# Fitting a minibinder to the loops and strands of D-galactarate dehydratase

This site on D-galactarate dehydratase from Roseobacteraceae mixes leucines and prolines with exposed backbone and scattered charges, mostly on loops and strands. A binder has to cover the greasy patches without stranding the polar groups between them.

Target sequence: MAEVAPDPELTAAPPPPPAAKTQEALDTTSAAQRAAAAAPAAPEETSKLLGTTVASLGSPTEPGFWLKTPLVKTETKGRVTNKANGKSSAVTLIPIDGPATGGSRMSLPAMRLIEASLTDLTEVEVTLEG

Starting minibinder, 80 residues: SRERRFWRLFKRRLRAVGYSIADIMAFGYSERRIRRLVRRAFRAAERIVAKYPGDVERQRNIRRNARSAVINYLVHFRAQ

Co-folded model of the target and the binder:
């Protein structure tokens, strides 16, 4: 049985103001949203490993927790796990064109949760959550 | 050298998205700081590239994505 409790929308954070030019100002997620995204999947939730991708910072002005990735064909719910430290974030997986080896773009809040360097590449495992 | 080529391609891509080094410096970054960030990204990319010997397309994508990550950072964040 998939968990169907009301889910705070992972991408529902407000857009940052146009003047935001720092990590703190650009990351408009609340502490509650960050705690929910960082929480591990419920034990009864099924998950499917999609693979590993090399993630880098996407547009910091797009709010919420997302990964733009060639590993999916439709927008869906998933999780990214930083292979270096084991930290993870629930994300909206957003399809992009290109080969599966082309890499992925990650939102600023998700990168912060998994403690990924904003100027570096980070290898992540991507799982579907359903 | 591969590092020197990485720097040239970084500048080319930065210009293609509408910015010069001078623009980035106007955001508060010294040229030395910009070069240091790019060198760090180059080294990180090469560590990952080493994991995929013979996979030329993936290696090329890794290097390209490393340059893009630094650009996204520099164009959206101001130095404090």
């Amino acid at each position: 049985m998939a968990e169907v409790a009301p889910d705070p929308e992972l991408t529902a954070a407000p857009p940052p103001p146009p003047a935001a030019k720092t990590q703190e100002a650009l990351d408009t997620t609340s502490a509650a949203q960050r705690a929910a995204a960082a929480a591990p999947a419920a034990p009864e939730e099924t998950s499917k490993l999609l693979g590993t991708t090399v993630a880098s910072l996407g547009s910091p002005t797009e709010p919420g927790f997302w990964l733009k990735t060639p590993l999916v064909k439709t927008e869906t719910k998933g999780r990214v796990t930083n292979k270096a430290n084991g930290k993870s974030s629930a994300v909206t997986l957003i399809p992009i064109d290109g080969p599966a080896t082309g890499g992925s773009r990650m939102s600023l809040p998700a990168m912060r949760l998994i403690e990924a360097s904003l100027t570096d590449l980070t290898e992540v495992e991507v799982t579907l959550e359903g | 050298s591969r590092e020197r080529r990485f720097w040239r391609l970084f500048k080319r891509r930065l210009r293609a998205v509408g910015y010069s080094i001078a623009d980035i410096m106007a955001f508060g970054y010294s040229e030395r700081r910009i070069r240091r960030l790019v060198r760090r990204a180059f080294r990180a990319a090469e560590r990952i590239v080493a994991k995929y010997p013979g996979d030329v397309e993936r290696q090329r994508n890794i290097r390209r994505n490393a340059r893009s990550a630094v650009i996204n950072y520099l164009v959206h964040f101001r130095a404090q």

All structures and binding effects described here were computed, not measured.

## 1. Positions 65, 68 and 78

The binder received serine in place of Asn65, proline in place of Ser68 and isoleucine in place of Arg78. On the target, Asn65 had hydrogen-bonded to Gly102 and Arg105, Ser68 had grazed Arg105, and Arg78 had paired backbones with Lys21. The mutations were predicted to make binding less potent. Those hydrogen bonds vanished, and proline may also have strained helix 4.

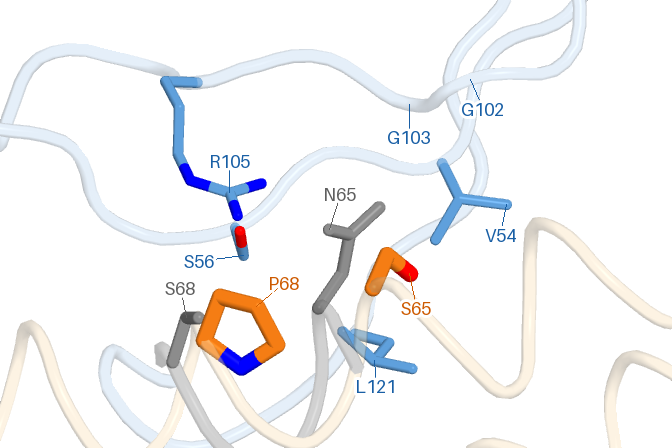
Ser65 and Pro68 near target Gly102 and Arg105, with old side chains gray, new ones orange and target residues blue. Only one of the repeated predictions is pictured each time, with dashes for its possible hydrogen bonds; the text follows the consensus of the predictions, so the two can differ.

## 2. Positions 45, 51 and 64

Leucine went in place of Ala45, tyrosine in place of Lys51 and aspartate in place of Arg64. Only Lys51 had made a substantial contact, a salt bridge to target Glu123. The model expected diminished binding. Tyrosine scarcely reached the glutamate, making the lost charge pair a plausible, though unisolated, cause.

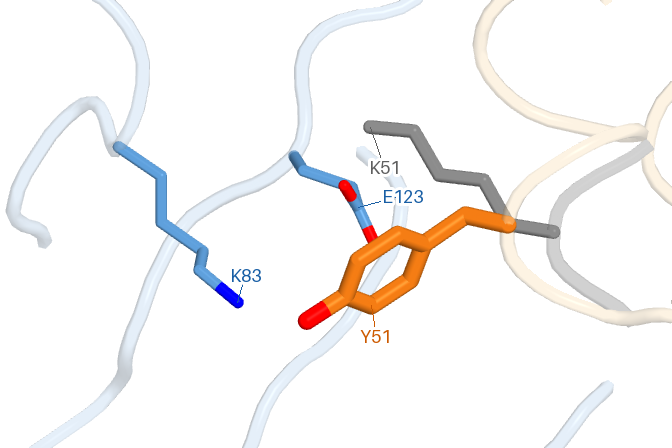
Tyrosine in place of Lys51, near target Lys83 and Glu123.

## 3. Position 57

This trial put leucine in place of Glu57, which had brushed target Pro99. The variant kept the starting design's predicted affinity and was not retained. Leucine found no lasting partner, suggesting a peripheral position.

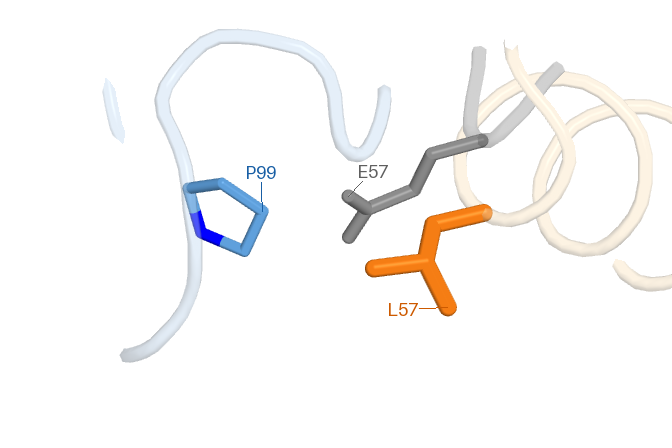
Leucine in place of Glu57, near target Pro99.

## 4. Position 40

Helix 3 took lysine in place of Arg40, the salt-bridge partner of target Asp120. This rendered the binder more potent in the prediction, and it became the best design so far. Lysine only skimmed target Ser117 and Thr119, while binder Arg47 took over Asp120, perhaps with better geometry.

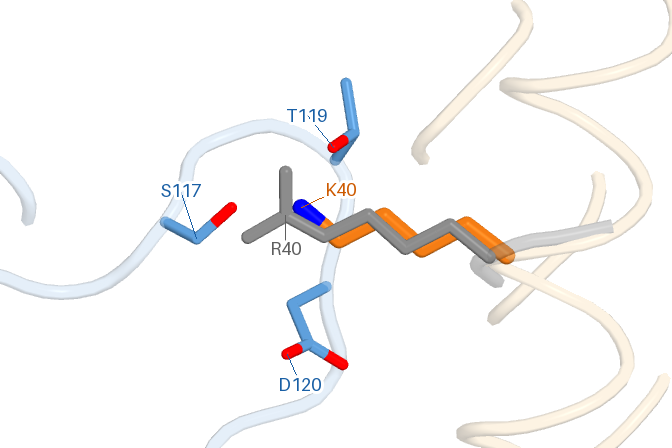
Lysine in place of Arg40, with target Ser117, Thr119 and Asp120.

## 5. Positions 37, 77 and 78

Next came isoleucine in place of Leu37, tyrosine in place of Phe77 and glycine in place of Arg78. Leu37 had grazed target Thr119, Arg78 had lain against target Lys21, and Phe77 had nestled among target Thr22, Gln23, Leu26, Pro60, Leu108 and Leu118. The model expected greatly diminished binding. Tyrosine lost Pro60 and Leu108, while glycine kept the backbone bond to Lys21 but not the packing. Either loss could have mattered.

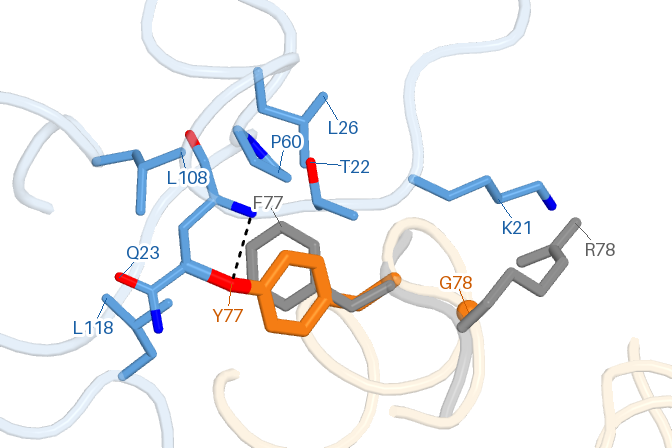
Tyr77 and Gly78 near target Lys21, Leu26, Pro60 and Leu108.

## 6. Positions 73, 76 and 80

The mutations were threonine in place of Tyr73, phenylalanine in place of His76 and histidine in place of Gln80. Tyr73 had covered target Leu118 and Thr119, His76 had rested on target Pro60, and Gln80 had been free. Predicted affinity fell sharply. Phenylalanine added target Leu26, but threonine lost Leu118, and binder Asn72 released the backbone of target Leu57. Removing the large tyrosine ring may have loosened this stretch.

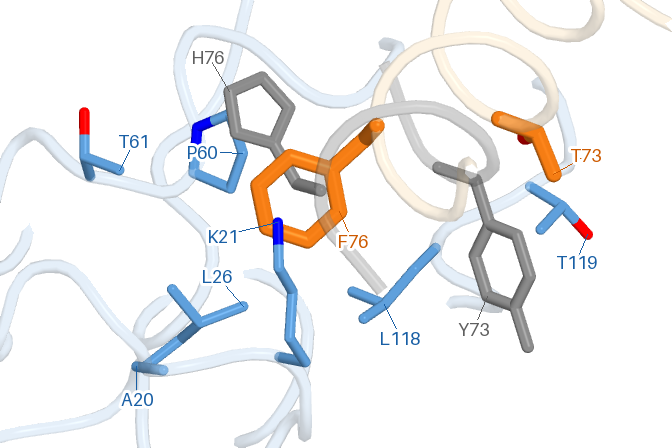
Thr73 and Phe76 with target Leu26, Pro60, Leu118 and Thr119.

## 7. Position 44

Leucine was tried in place of Ala44, which had lightly touched target Asp120 and Leu121. Modelled potency was about equal, so alanine stayed. Leucine pressed against both residues, but Asp120 switched from binder Arg47 to Lys40, possibly offsetting the added packing.

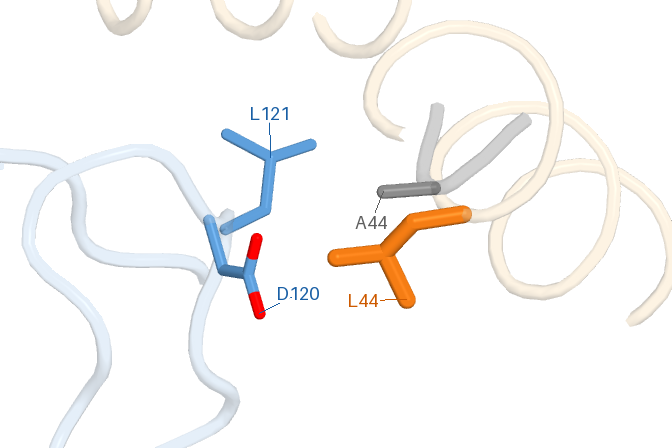
Leucine in place of Ala44, beside target Asp120 and Leu121.

## 8. Position 77

Tyrosine in place of Phe77 was now tested alone, in the leucine-rich pocket that held the binder's terminal loop. The model expected much weaker binding. The ring kept most of its neighbours but lost target Leu108, probably because a hydroxyl is costly to bury among nonpolar side chains.

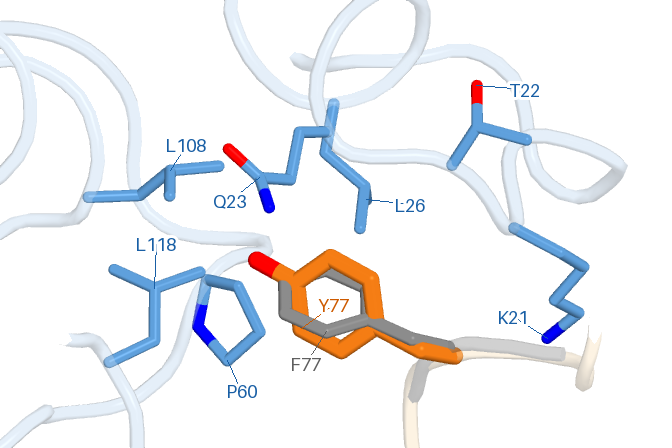
Tyrosine in place of Phe77, among target Leu26, Pro60, Leu108 and Leu118.

## 9. Position 69

Helix 4 received isoleucine in place of Ala69, which had just reached target Ser56, Leu57 and Leu118. The variant suffered a large loss of predicted affinity. Isoleucine met target Ser56 and Thr119, while binder Asn72 lost its packing against Leu57. The branched side chain may have wedged the helix away.

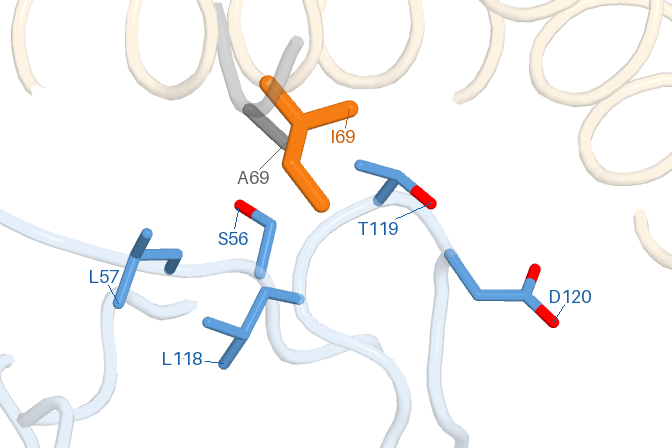
Isoleucine in place of Ala69, with target Ser56, Leu57 and Thr119.

## 10. Position 50

Glutamate went in place of Ala50, which had no persistent target contact. Computed potency was essentially unchanged, and the mutation was dropped. Glutamate also stayed clear of the target, presumably facing solvent.

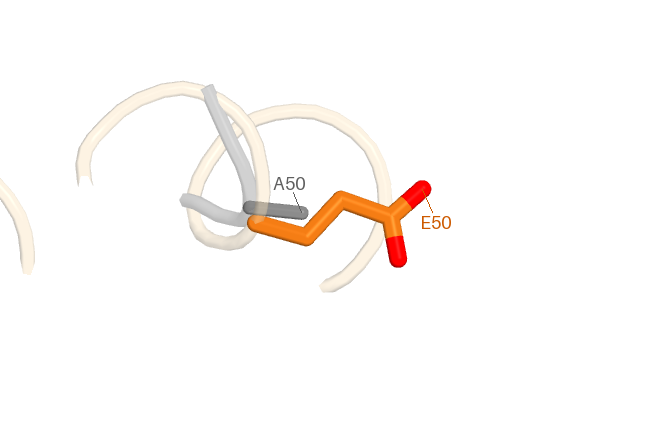
Glutamate in place of Ala50, with no target residue close enough to draw.

## 11. Position 69

This trial put glycine in place of Ala69, removing the methyl group near target Ser56, Leu57 and Leu118. The model expected improved binding, and Gly69 joined Lys40 in the best design so far. Glycine kept the same light contacts, while Lys40 gained hydrogen bonds to target Ser117 and Thr119, and binder Ile48 reached target Glu123. Glycine usually costs helix stability, but here it may have let the helix settle closer.

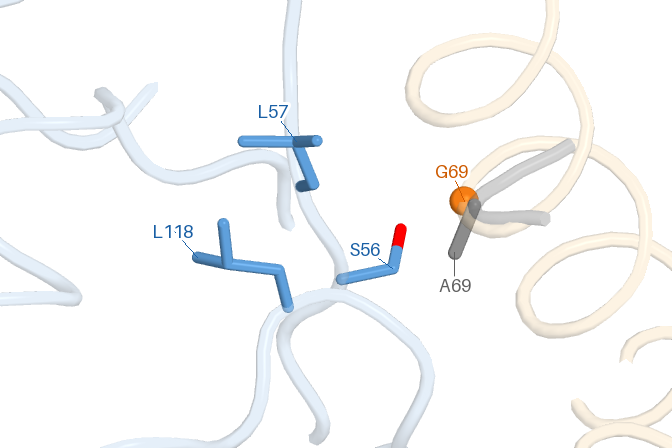
Glycine in place of Ala69, opposite target Ser56, Leu57 and Leu118.

## 12. Positions 65, 72 and 76

The binder took isoleucine in place of Asn65, serine in place of Asn72 and valine in place of His76. On the target, Asn65 had been hydrogen-bonding to Val54, Ser56 and Arg105, Asn72 had bonded to Leu57, and His76 had touched Pro60. Predicted affinity held about level, and none was kept. Isoleucine lay against target Val54, Gly103 and Leu121, serine preserved the Leu57 bond and picked up Arg105, and valine added target Leu26 and Thr61. These gains may have balanced the lost hydrogen bonds, including that from binder Arg78 to target Lys21.

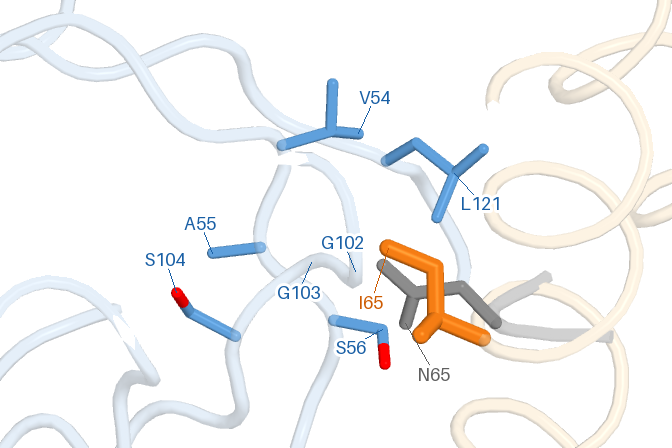
Isoleucine in place of Asn65, with target Val54, Gly103 and Leu121.

## 13. Position 78

Phenylalanine went in place of Arg78, which had lain along target Lys21 despite their like charges. This was predicted to make the binder far less potent. Phenylalanine held no stable contact, so the lost packing and backbone pairing apparently outweighed any relief from repulsion.

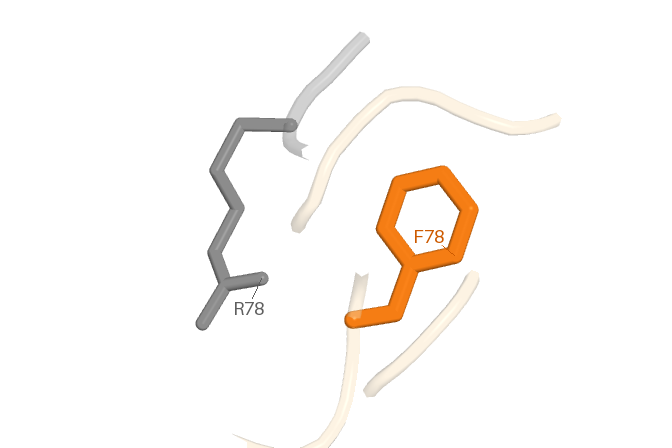
Phenylalanine in place of Arg78, with the old binder laid onto the new pose and no target residue close enough to draw.

## 14. Positions 44, 46 and 69

This variant combined asparagine in place of Ala44, alanine in place of Glu46 and alanine in place of Gly69. Ala44 had rested on target Asp120 and Leu121, Glu46 had been free, and Gly69 had skimmed target Ser56, Leu57 and Leu118. The model expected roughly unaltered binding, and the best design so far stood. Asparagine bonded to the Leu121 backbone, perhaps compensating for the restored methyl at position 69.

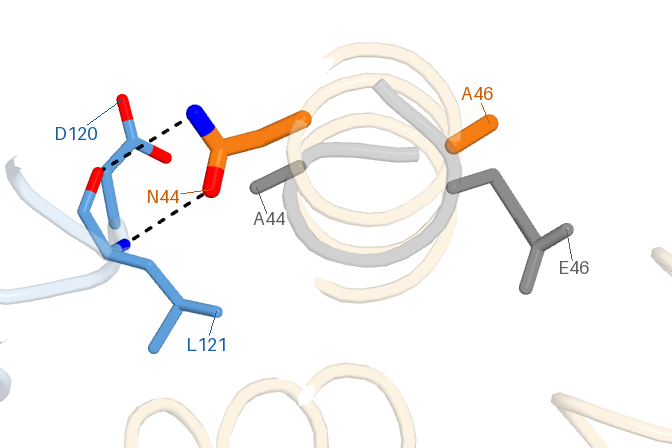
Asn44 and Ala46, shown with target Asp120 and Leu121.

## 15. Position 77

Tyrosine in place of Phe77 returned on the Gly69 background, where the phenyl ring had also reached target Leu57. The variant lost predicted affinity, though less severely than in trial 8. It kept target Leu108 but gave up Leu57, again suggesting that the hydroxyl fitted poorly.

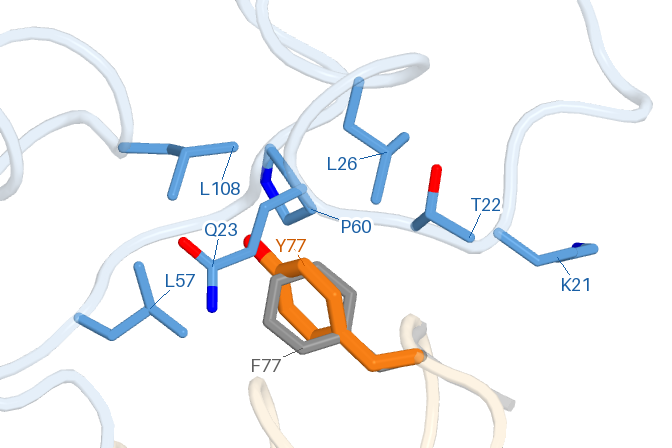
Tyrosine in place of Phe77, with target Leu26, Leu57 and Leu108.

## 16. Positions 65, 67 and 77

Aspartate went in place of Asn65, lysine in place of Arg67 and isoleucine in place of Phe77. Asn65 had bonded to target Val54, Ser56 and Arg105, Arg67 had lacked a partner, and Phe77 had filled its pocket. Predicted potency rose, and all three were carried forward. Aspartate formed a salt bridge with Arg105, lysine remained free, and isoleucine packed against just Gln23 and Leu26 of the target. The new charge pair is an attractive explanation, but no mutation here was tested alone.

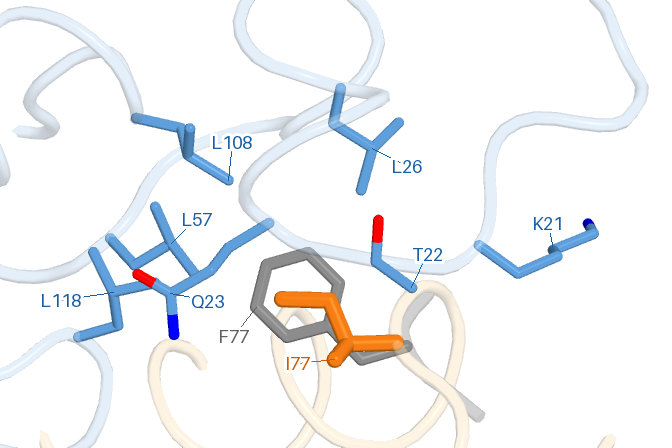
Isoleucine in place of Phe77, near target Gln23 and Leu26.

## 17. Position 37

Threonine was tried in place of Leu37, at the fringe of target Thr119. The model expected about the same binding, so leucine stayed. Threonine sat more snugly against Thr119, a contact that seemingly contributed little.

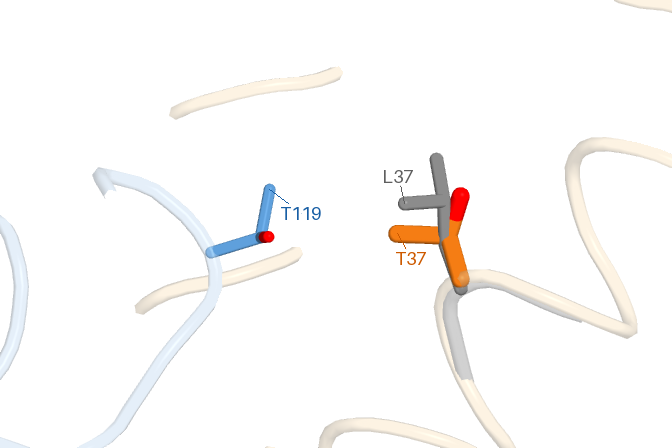
Threonine in place of Leu37, beside target Thr119.

## 18. Positions 62, 70 and 78

The binder received methionine in place of Ile62, histidine in place of Val70 and tyrosine in place of Arg78. Ile62 and Val70 had grazed target Leu121 and Thr119, respectively, and Arg78 had held target Lys21. Predicted affinity dropped steeply. The binder could not be placed reliably, so contacts cannot explain the loss.

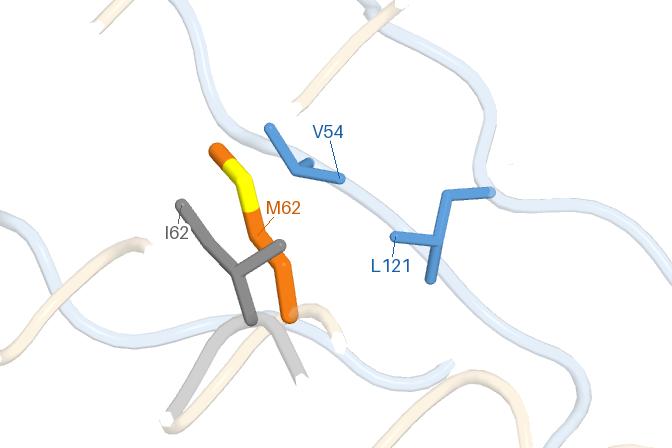
Methionine in place of Ile62, with target Val54 and Leu121.

## What the target wants from a binder

The best design overall came from trial 16 and carried Lys40, Asp65, Lys67, Gly69 and Ile77. It was predicted to bind far better than the start, with a confidently modelled interface.

Final sequence: SRERRFWRLFKRRLRAVGYSIADIMAFGYSERRIRRLVRKAFRAAERIVAKYPGDVERQRNIRRDAKSGVINYLVHIRAQ

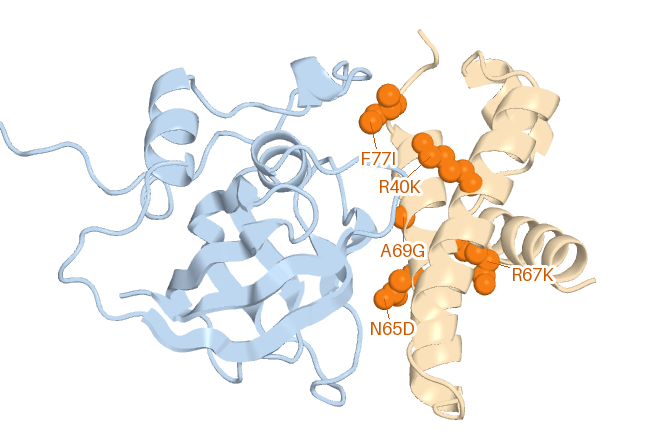
The final complex, with the target pale blue, the binder pale orange and side chains that differ from the start as orange spheres.

The predictions favored nonpolar packing from binder Ile48 and Ala66 against target Leu121, a large ring at Tyr73 over target Leu118 and Thr119, and histidine or valine at position 76 against target Pro60. Among polar contacts, they favored a hydrogen bond from position 72 to the backbone of target Leu57, and salt bridges from Lys51 to target Glu123 and from Asp65 to target Arg105, although none of these positions was varied alone.

Single mutations gave firmer guidance, favoring lysine over arginine at binder position 40 and glycine at 69. Position 77 suited a purely nonpolar side chain, either phenylalanine or, in combination, isoleucine. The predictions argued against isoleucine's bulk at 69, tyrosine at 77 and every tested replacement of Arg78, even though it sat beside a like charge.